# Substitutions in a nanobody against glucose 1-dehydrogenase

A lysine stood out at this site on fungal glucose 1-dehydrogenase, carrying a long, positively charged side chain beside a patch of isoleucine, valine and tyrosine. The binder facing it was a nanobody. All structures and binding effects described here were computed, not measured.

Target sequence: MASRRLQGKVSIVTGSSSGLGRAIALAYSREGAHVVCADLSAGARAVIEAETSANTDDLIRKQGGRAIFVQTDVTKADSWEVLVAAAVKEFGRIDVLVNNAGISYESKNPPRKIHDTPEEAWDISMAVNGKSVWLGCKYVIGQMLKQEPHSSGDRGWVINLSSIYGLVGSRIAPSYAASKGAVANLTRSLALDYAADRIHVNAINPGFIRTGMFADTISNIATRDSIDALHPFGGTGVPEDIAGAAVFLASGDASWVTGVNLPVDGGFTAQ

Starting nanobody: EVQLVESGGGVVQPGGSLRLSCVASRITVSRYDMAWYRQTPGNQRDWLATILSEGYIVYADSVKGRFTVSRDNAKNTVYLQMNSLRPEDTALYYCRDLDTNYWGQGTLVTVSS

Residues are numbered sequentially along each chain, without an antibody numbering scheme. In the starting model, binder Asp33 and Glu54 formed salt bridges with that lysine, target Lys108. CDR2 and framework Trp47 covered the hydrophobic patch, while framework Tyr37 hydrogen-bonded to target Glu120. Each variant was compared with the parent sequence, meaning the best design up to that point.

## Ser30→Leu + Leu52→Phe + Asp99→Glu

Ser30 in CDR1 grazed target Arg45, and Asp99 in CDR3 grazed target Lys108 and Asn109. Leu52 in CDR2 packed against target Ile103, Tyr105 and Ile124. Together, the substitutions seemed to diminish predicted affinity sharply, leaving no reliable pose. Phenylalanine may have crowded the patch, but its effect was not isolated.

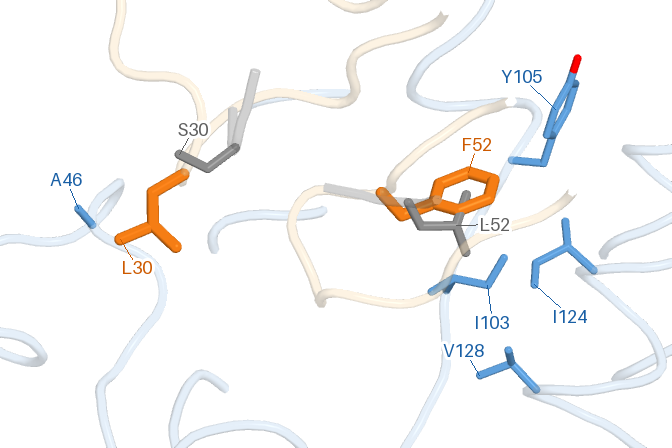
Leu52→Phe and Ser30→Leu with target Ala46, Ile103, Tyr105 and Ile124, showing old side chains in gray, new ones in orange and target residues in blue. Each close-up shows one of several predicted models, with close polar atoms joined by dashes; the description keeps to bonds found in a majority of the models.

## Asp99→Asn

Asp99, which only brushed the target, was replaced by its neutral amide. The variant showed improved predicted binding and became the parent sequence. Asn99 packed against target Lys108 and hydrogen-bonded to its backbone. An amide can donate a hydrogen bond where a carboxylate cannot, which may have suited this spot.

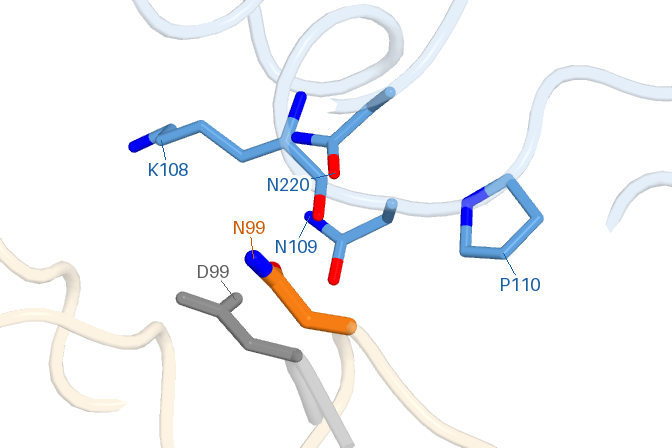
Asp99→Asn with target Lys108, Asn109, Pro110 and Asn220.

## Thr50→Asn + Leu52→Phe + Leu98→Arg

Thr50 in CDR2 rested on target Ile124, Leu52 on target Ile103 and Ile124, and Leu98 in CDR3 on target Tyr105. The computed effect on binding was strongly unfavorable, and the complex could not be placed with confidence. Added polarity against hydrophobic partners, or the bulk of phenylalanine, could have been responsible.

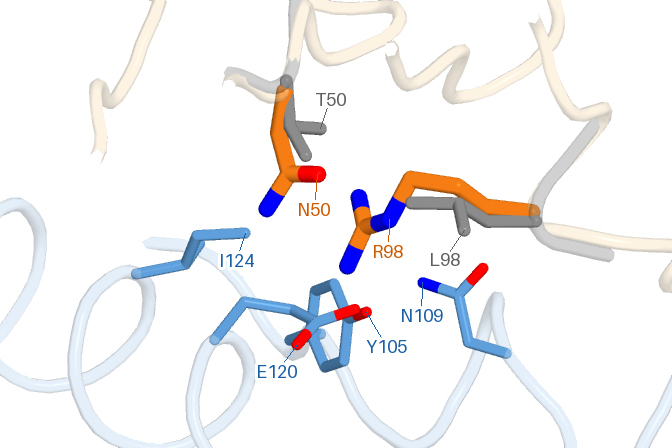
Leu98→Arg and Thr50→Asn, laid onto the parent's pose, with target Tyr105, Asn109, Glu120 and Ile124.

## Asn99→His

Asn99 lay against target Lys108 and bonded to its backbone. I'd call histidine here neutral for predicted binding, so the parent stayed. His99 kept that bond and added one from its own backbone to target Asn109. Binder Glu54 gained packing on target Lys108 while binder Leu98 lost target Tyr105, so gains and losses may have cancelled.

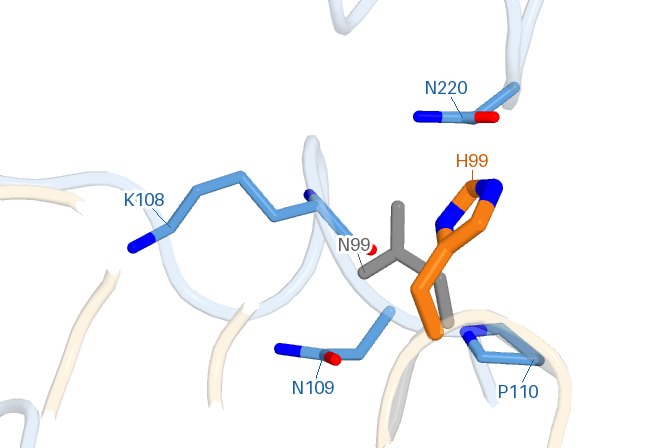
Asn99→His with target Lys108, Asn109, Pro110 and Asn220.

## Asp33→Tyr

Asp33 in CDR1 packed and formed a salt bridge with target Lys108, and hydrogen-bonded to target Asn109. Modelled in the complex, the tyrosine variant appeared a much weaker binder. The ring packed on target Tyr105 and Lys108, but the pose shifted. Binder Glu54 lost its bridge to the lysine, Asn99 its backbone bond there, and Tyr56 its contact with target Ile103. Aromatic packing apparently could not replace the charge pair.

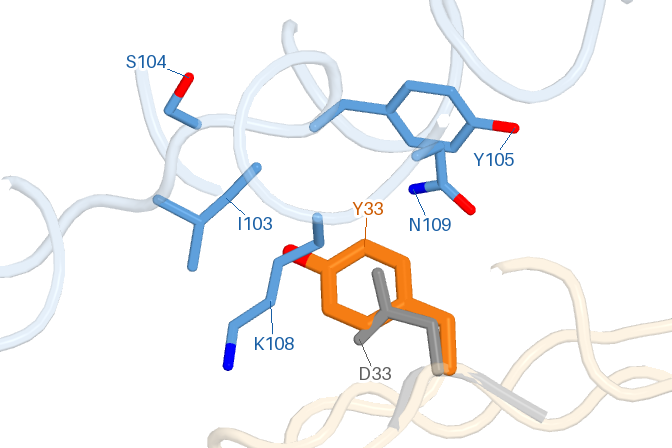
Asp33→Tyr with target Ile103, Tyr105, Lys108 and Asn109.

## Asn99→Lys

This substitution put a positive charge in place of the amide bonded to the backbone of target Lys108. The target was predicted to be engaged about as well as by the parent, which was retained. Lys99 hydrogen-bonded to target Asn220 instead. Since asparagine, histidine and lysine fared alike, having a donor in place of the acid may have mattered more than any particular partner.

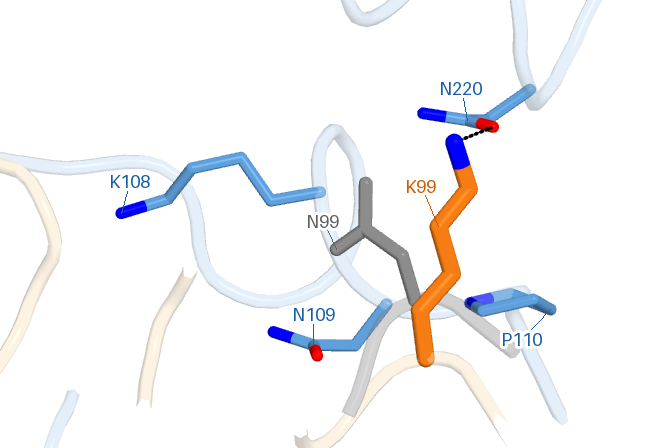
Asn99→Lys with target Lys108, Asn109, Pro110 and Asn220.

## Tyr56→Val

Tyr56 in CDR2 spread across target Leu40, Asp73, Val74, Thr75, Ile103 and Val128. Valine seemed to cut predicted affinity severely, and no trustworthy pose emerged. Although hydrophobic, it was probably too short to span the surface that the ring had covered.

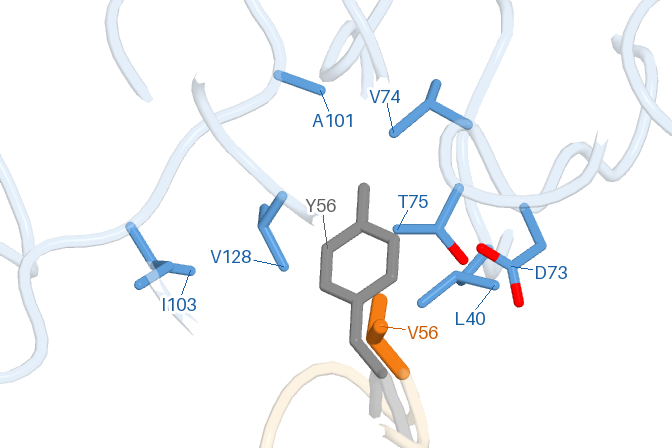
Tyr56→Val with target Leu40, Val74, Thr75, Ile103 and Val128.

## Leu52→Asn

Leu52 sat against target Ile103 and Ile124. The asparagine variant showed greatly reduced binding in the prediction, with its placement uncertain. The two side chains are similar in size, so the likely cost was burying an amide against isoleucines that offer it no hydrogen bonds.

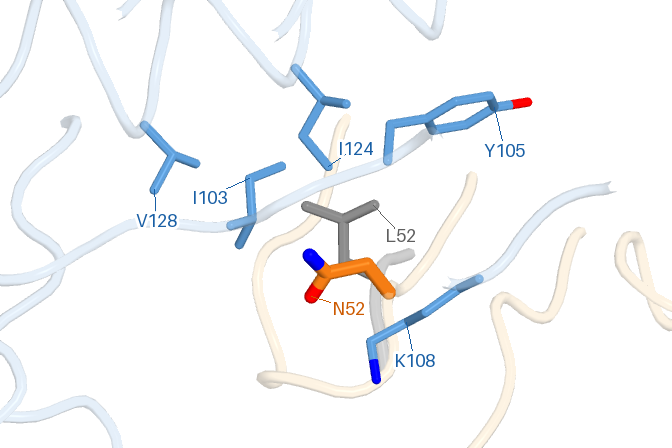
Leu52→Asn with target Ile103, Tyr105 and Ile124.

## Glu54→Tyr

Glu54 in CDR2 formed salt bridges with target Arg45 and Lys108 and packed on target Ile103. The modelled effect of tyrosine was highly unfavorable, with no dependable pose. A bulky neutral ring was presumably a poor exchange for a carboxylate between two positive charges.

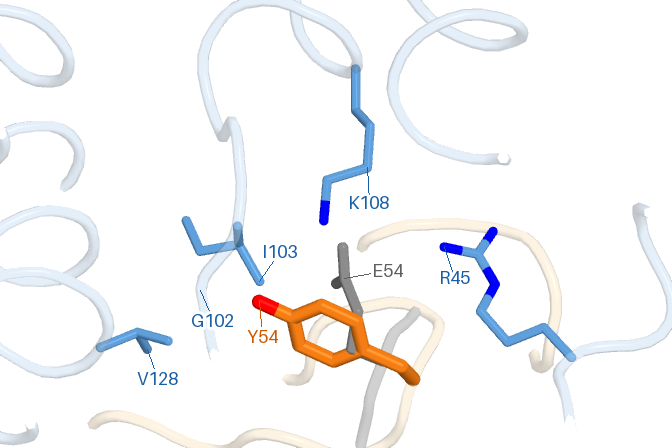
Glu54→Tyr, laid onto the parent's pose, with target Arg45, Ile103 and Lys108.

## Glu54→Thr

The same glutamate, bridging target Arg45 and Lys108, was next replaced by a small polar residue. I'd call threonine a heavy loser for predicted binding, and its complex was unresolved. With large and small neutral residues both faring badly, the lost charge was the likelier explanation.

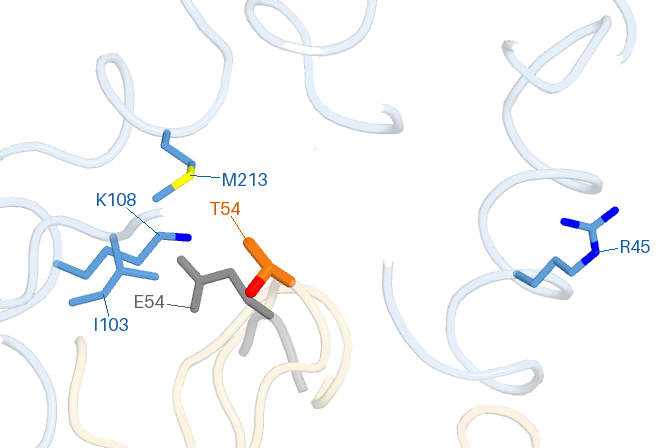
Glu54→Thr with target Arg45, Ile103, Lys108 and Met213.

## Asp33→Leu

Leucine offered roughly the shape of Asp33, the partner of target Lys108 and Asn109, without its polarity. In the model, this variant looked a far weaker binder and found no convincing pose. As with tyrosine, losing the salt bridge probably outweighed any hydrophobic contact.

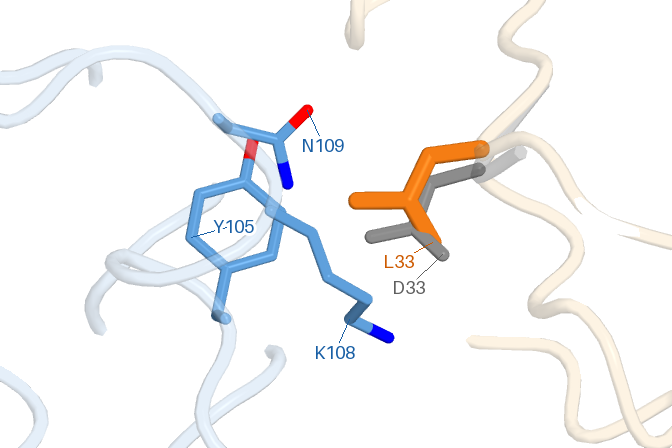
Asp33→Leu, laid onto the parent's pose, with target Tyr105, Lys108 and Asn109.

## Ser53→Pro + Leu98→Met + Asn99→Leu

Ser53 in CDR2 lightly touched target Arg45 and Lys108, Leu98 packed on target Tyr105, and Asn99 bonded to the backbone of target Lys108. With all three replaced, predicted engagement was far worse than the parent's, and the pose was doubtful. Proline may have distorted CDR2, and leucine removed a side-chain donor, but the causes could not be separated.

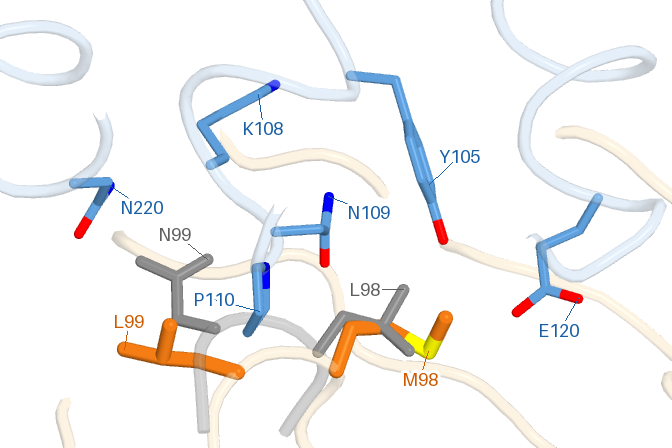
Leu98→Met and Asn99→Leu with target Tyr105, Lys108, Asn109 and Asn220.

## Glu54→Asp + Gly55→Leu + Tyr56→Trp

Along this stretch of CDR2, Glu54 bridged target Arg45 and Lys108, Gly55 skimmed target Leu40, and Tyr56 covered the surface around target Val74 and Val128. The combination seemed to lower predicted affinity steeply, giving no credible pose. Aspartate kept the charge but shortened its reach, while the other substitutions added bulk. Any of these could have spoiled the fit.

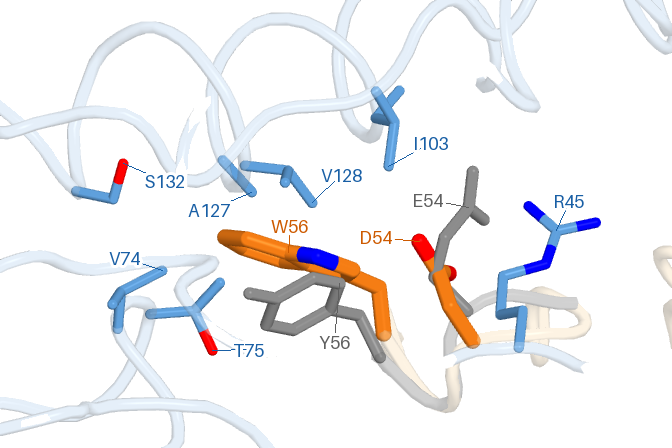
Tyr56→Trp and Glu54→Asp, laid onto the parent's pose, with target Arg45, Val74, Ile103 and Val128.

## Asp33→Ser + Tyr56→Phe + Arg96→Gly

Asp33 paired with target Lys108, Tyr56 lay on the hydrophobic patch, and Arg96 in CDR3 sat near the like charge of target Arg112. The variant showed much poorer computed binding and could not be positioned reliably. Any relief from repulsion was evidently insufficient. Loss of Asp33 alone might account for this, so phenylalanine at position 56 could not be judged.

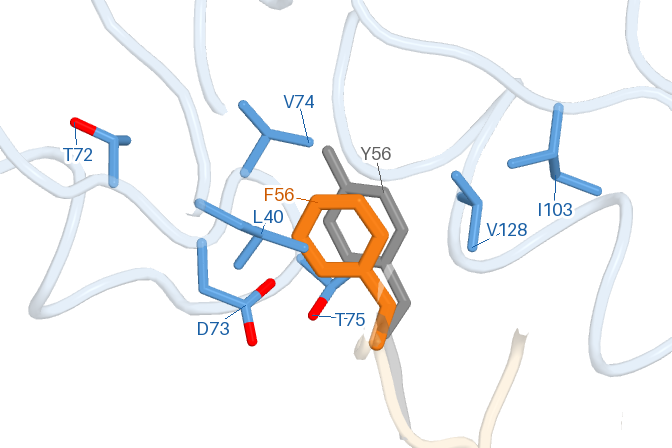
Tyr56→Phe, laid onto the parent's pose, with target Leu40, Asp73, Val74, Thr75 and Val128.

## Thr50→Phe + Glu54→Trp + Val58→Met

Within CDR2, Thr50 touched target Ile124, Val58 touched target Ile124 and Ala127, and Glu54 held its salt bridges. The predicted effect of enlarging all three was very unfavorable, with no settled pose. Removing the acid was again a plausible cause, perhaps compounded by crowding against the target helix.

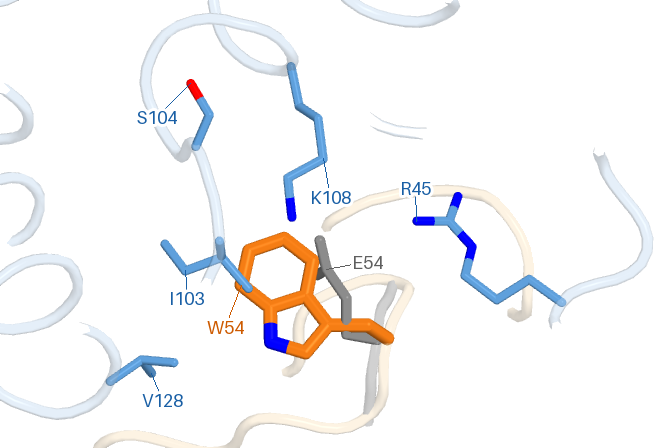
Glu54→Trp, laid onto the parent's pose, with target Arg45, Ile103 and Lys108.

## Tyr32→Asn + Ile57→Thr + Leu98→Val

Neither Tyr32 in CDR1 nor Ile57 in CDR2 touched the target consistently, while Leu98 packed on target Tyr105. I'd call this trio a winner for predicted binding, and it became the parent sequence.

Val98 kept the tyrosine contact and made a backbone hydrogen bond to target Asn109. Thr57 made one to target Lys76, and Asn32 still had no steady partner. Binder Glu54 gained packing on target Arg45. Meanwhile, binder Asp33 lost its bond to target Asn109, Tyr56 its contact with target Thr75, and Asn99 its bond to target Lys108. The smaller side chains may have let the loops settle closer, though no single substitution could be credited.

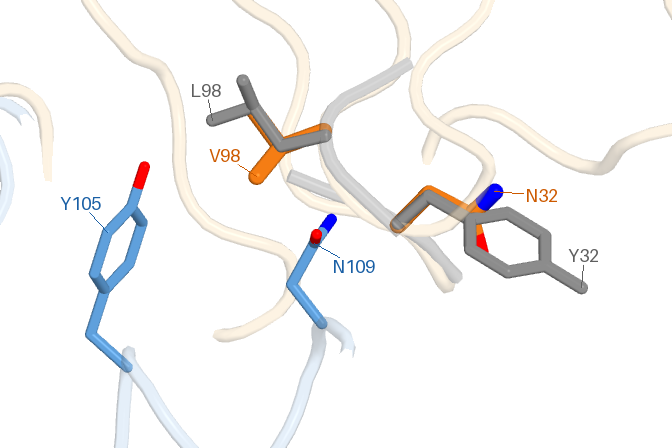
Leu98→Val and Tyr32→Asn with target Tyr105 and Asn109.

## Arg31→Leu + Asp33→Tyr + Arg96→Glu

Arg31 in CDR1 brushed target Ala46 and Val47, and Asp33 bridged to target Lys108. Arg96, though near target Arg112, now formed a salt bridge with target Glu120. The modelled variant appeared a far weaker binder, with no well-defined pose. Tyr33 had already been costly alone, and reversing the charge at position 96 may have traded one repulsion for another.

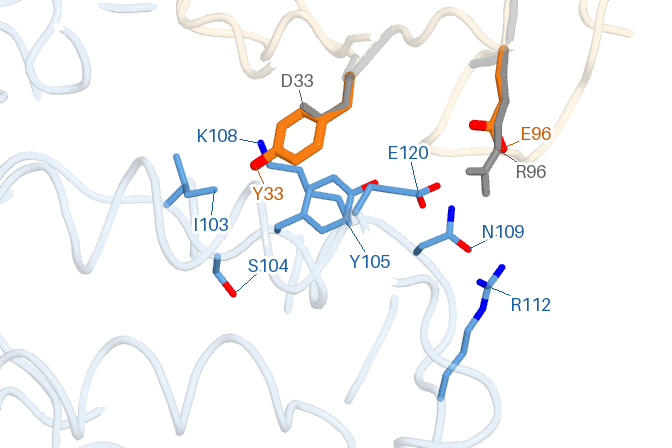
Asp33→Tyr and Arg96→Glu, laid onto the parent's pose, with target Tyr105, Lys108, Arg112 and Glu120.

## The final design

The best design carried Tyr32→Asn + Ile57→Thr + Leu98→Val + Asp99→Asn. It was predicted to bind far better than the starting nanobody, with a confidently modelled interface.

Final sequence: EVQLVESGGGVVQPGGSLRLSCVASRITVSRNDMAWYRQTPGNQRDWLATILSEGYTVYADSVKGRFTVSRDNAKNTVYLQMNSLRPEDTALYYCRDVNTNYWGQGTLVTVSS

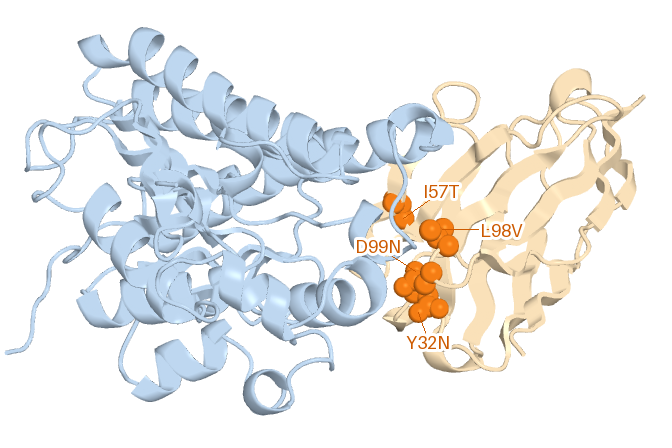
The whole final complex, with the target in pale blue, the binder in pale orange and side chains that differ from the start as orange spheres.

## What this target wants from a binder

The predictions favored acids at binder positions 33 and 54, with aspartate meeting target Lys108 and glutamate reaching both target Lys108 and Arg45. On the hydrophobic patch, they favored leucine at binder position 52 and a broad tyrosine ring at 56. Binder Trp47, Thr50 and Val58 completed the packing around target Ile124, while binder Tyr37 and Arg96 met target Glu120, although none of these was tested alone.

At the edges, the models preferred asparagine to aspartate at binder position 99, with histidine or lysine about as good. Binder Thr57 and Val98 added backbone hydrogen bonds, but were favored only as a set with Asn32.

The predictions argued against neutralizing either key acid, putting an amide at position 52 or shrinking Tyr56 to valine. Extra bulk in CDR2 also fared poorly, though it always came with other substitutions or a lost charge.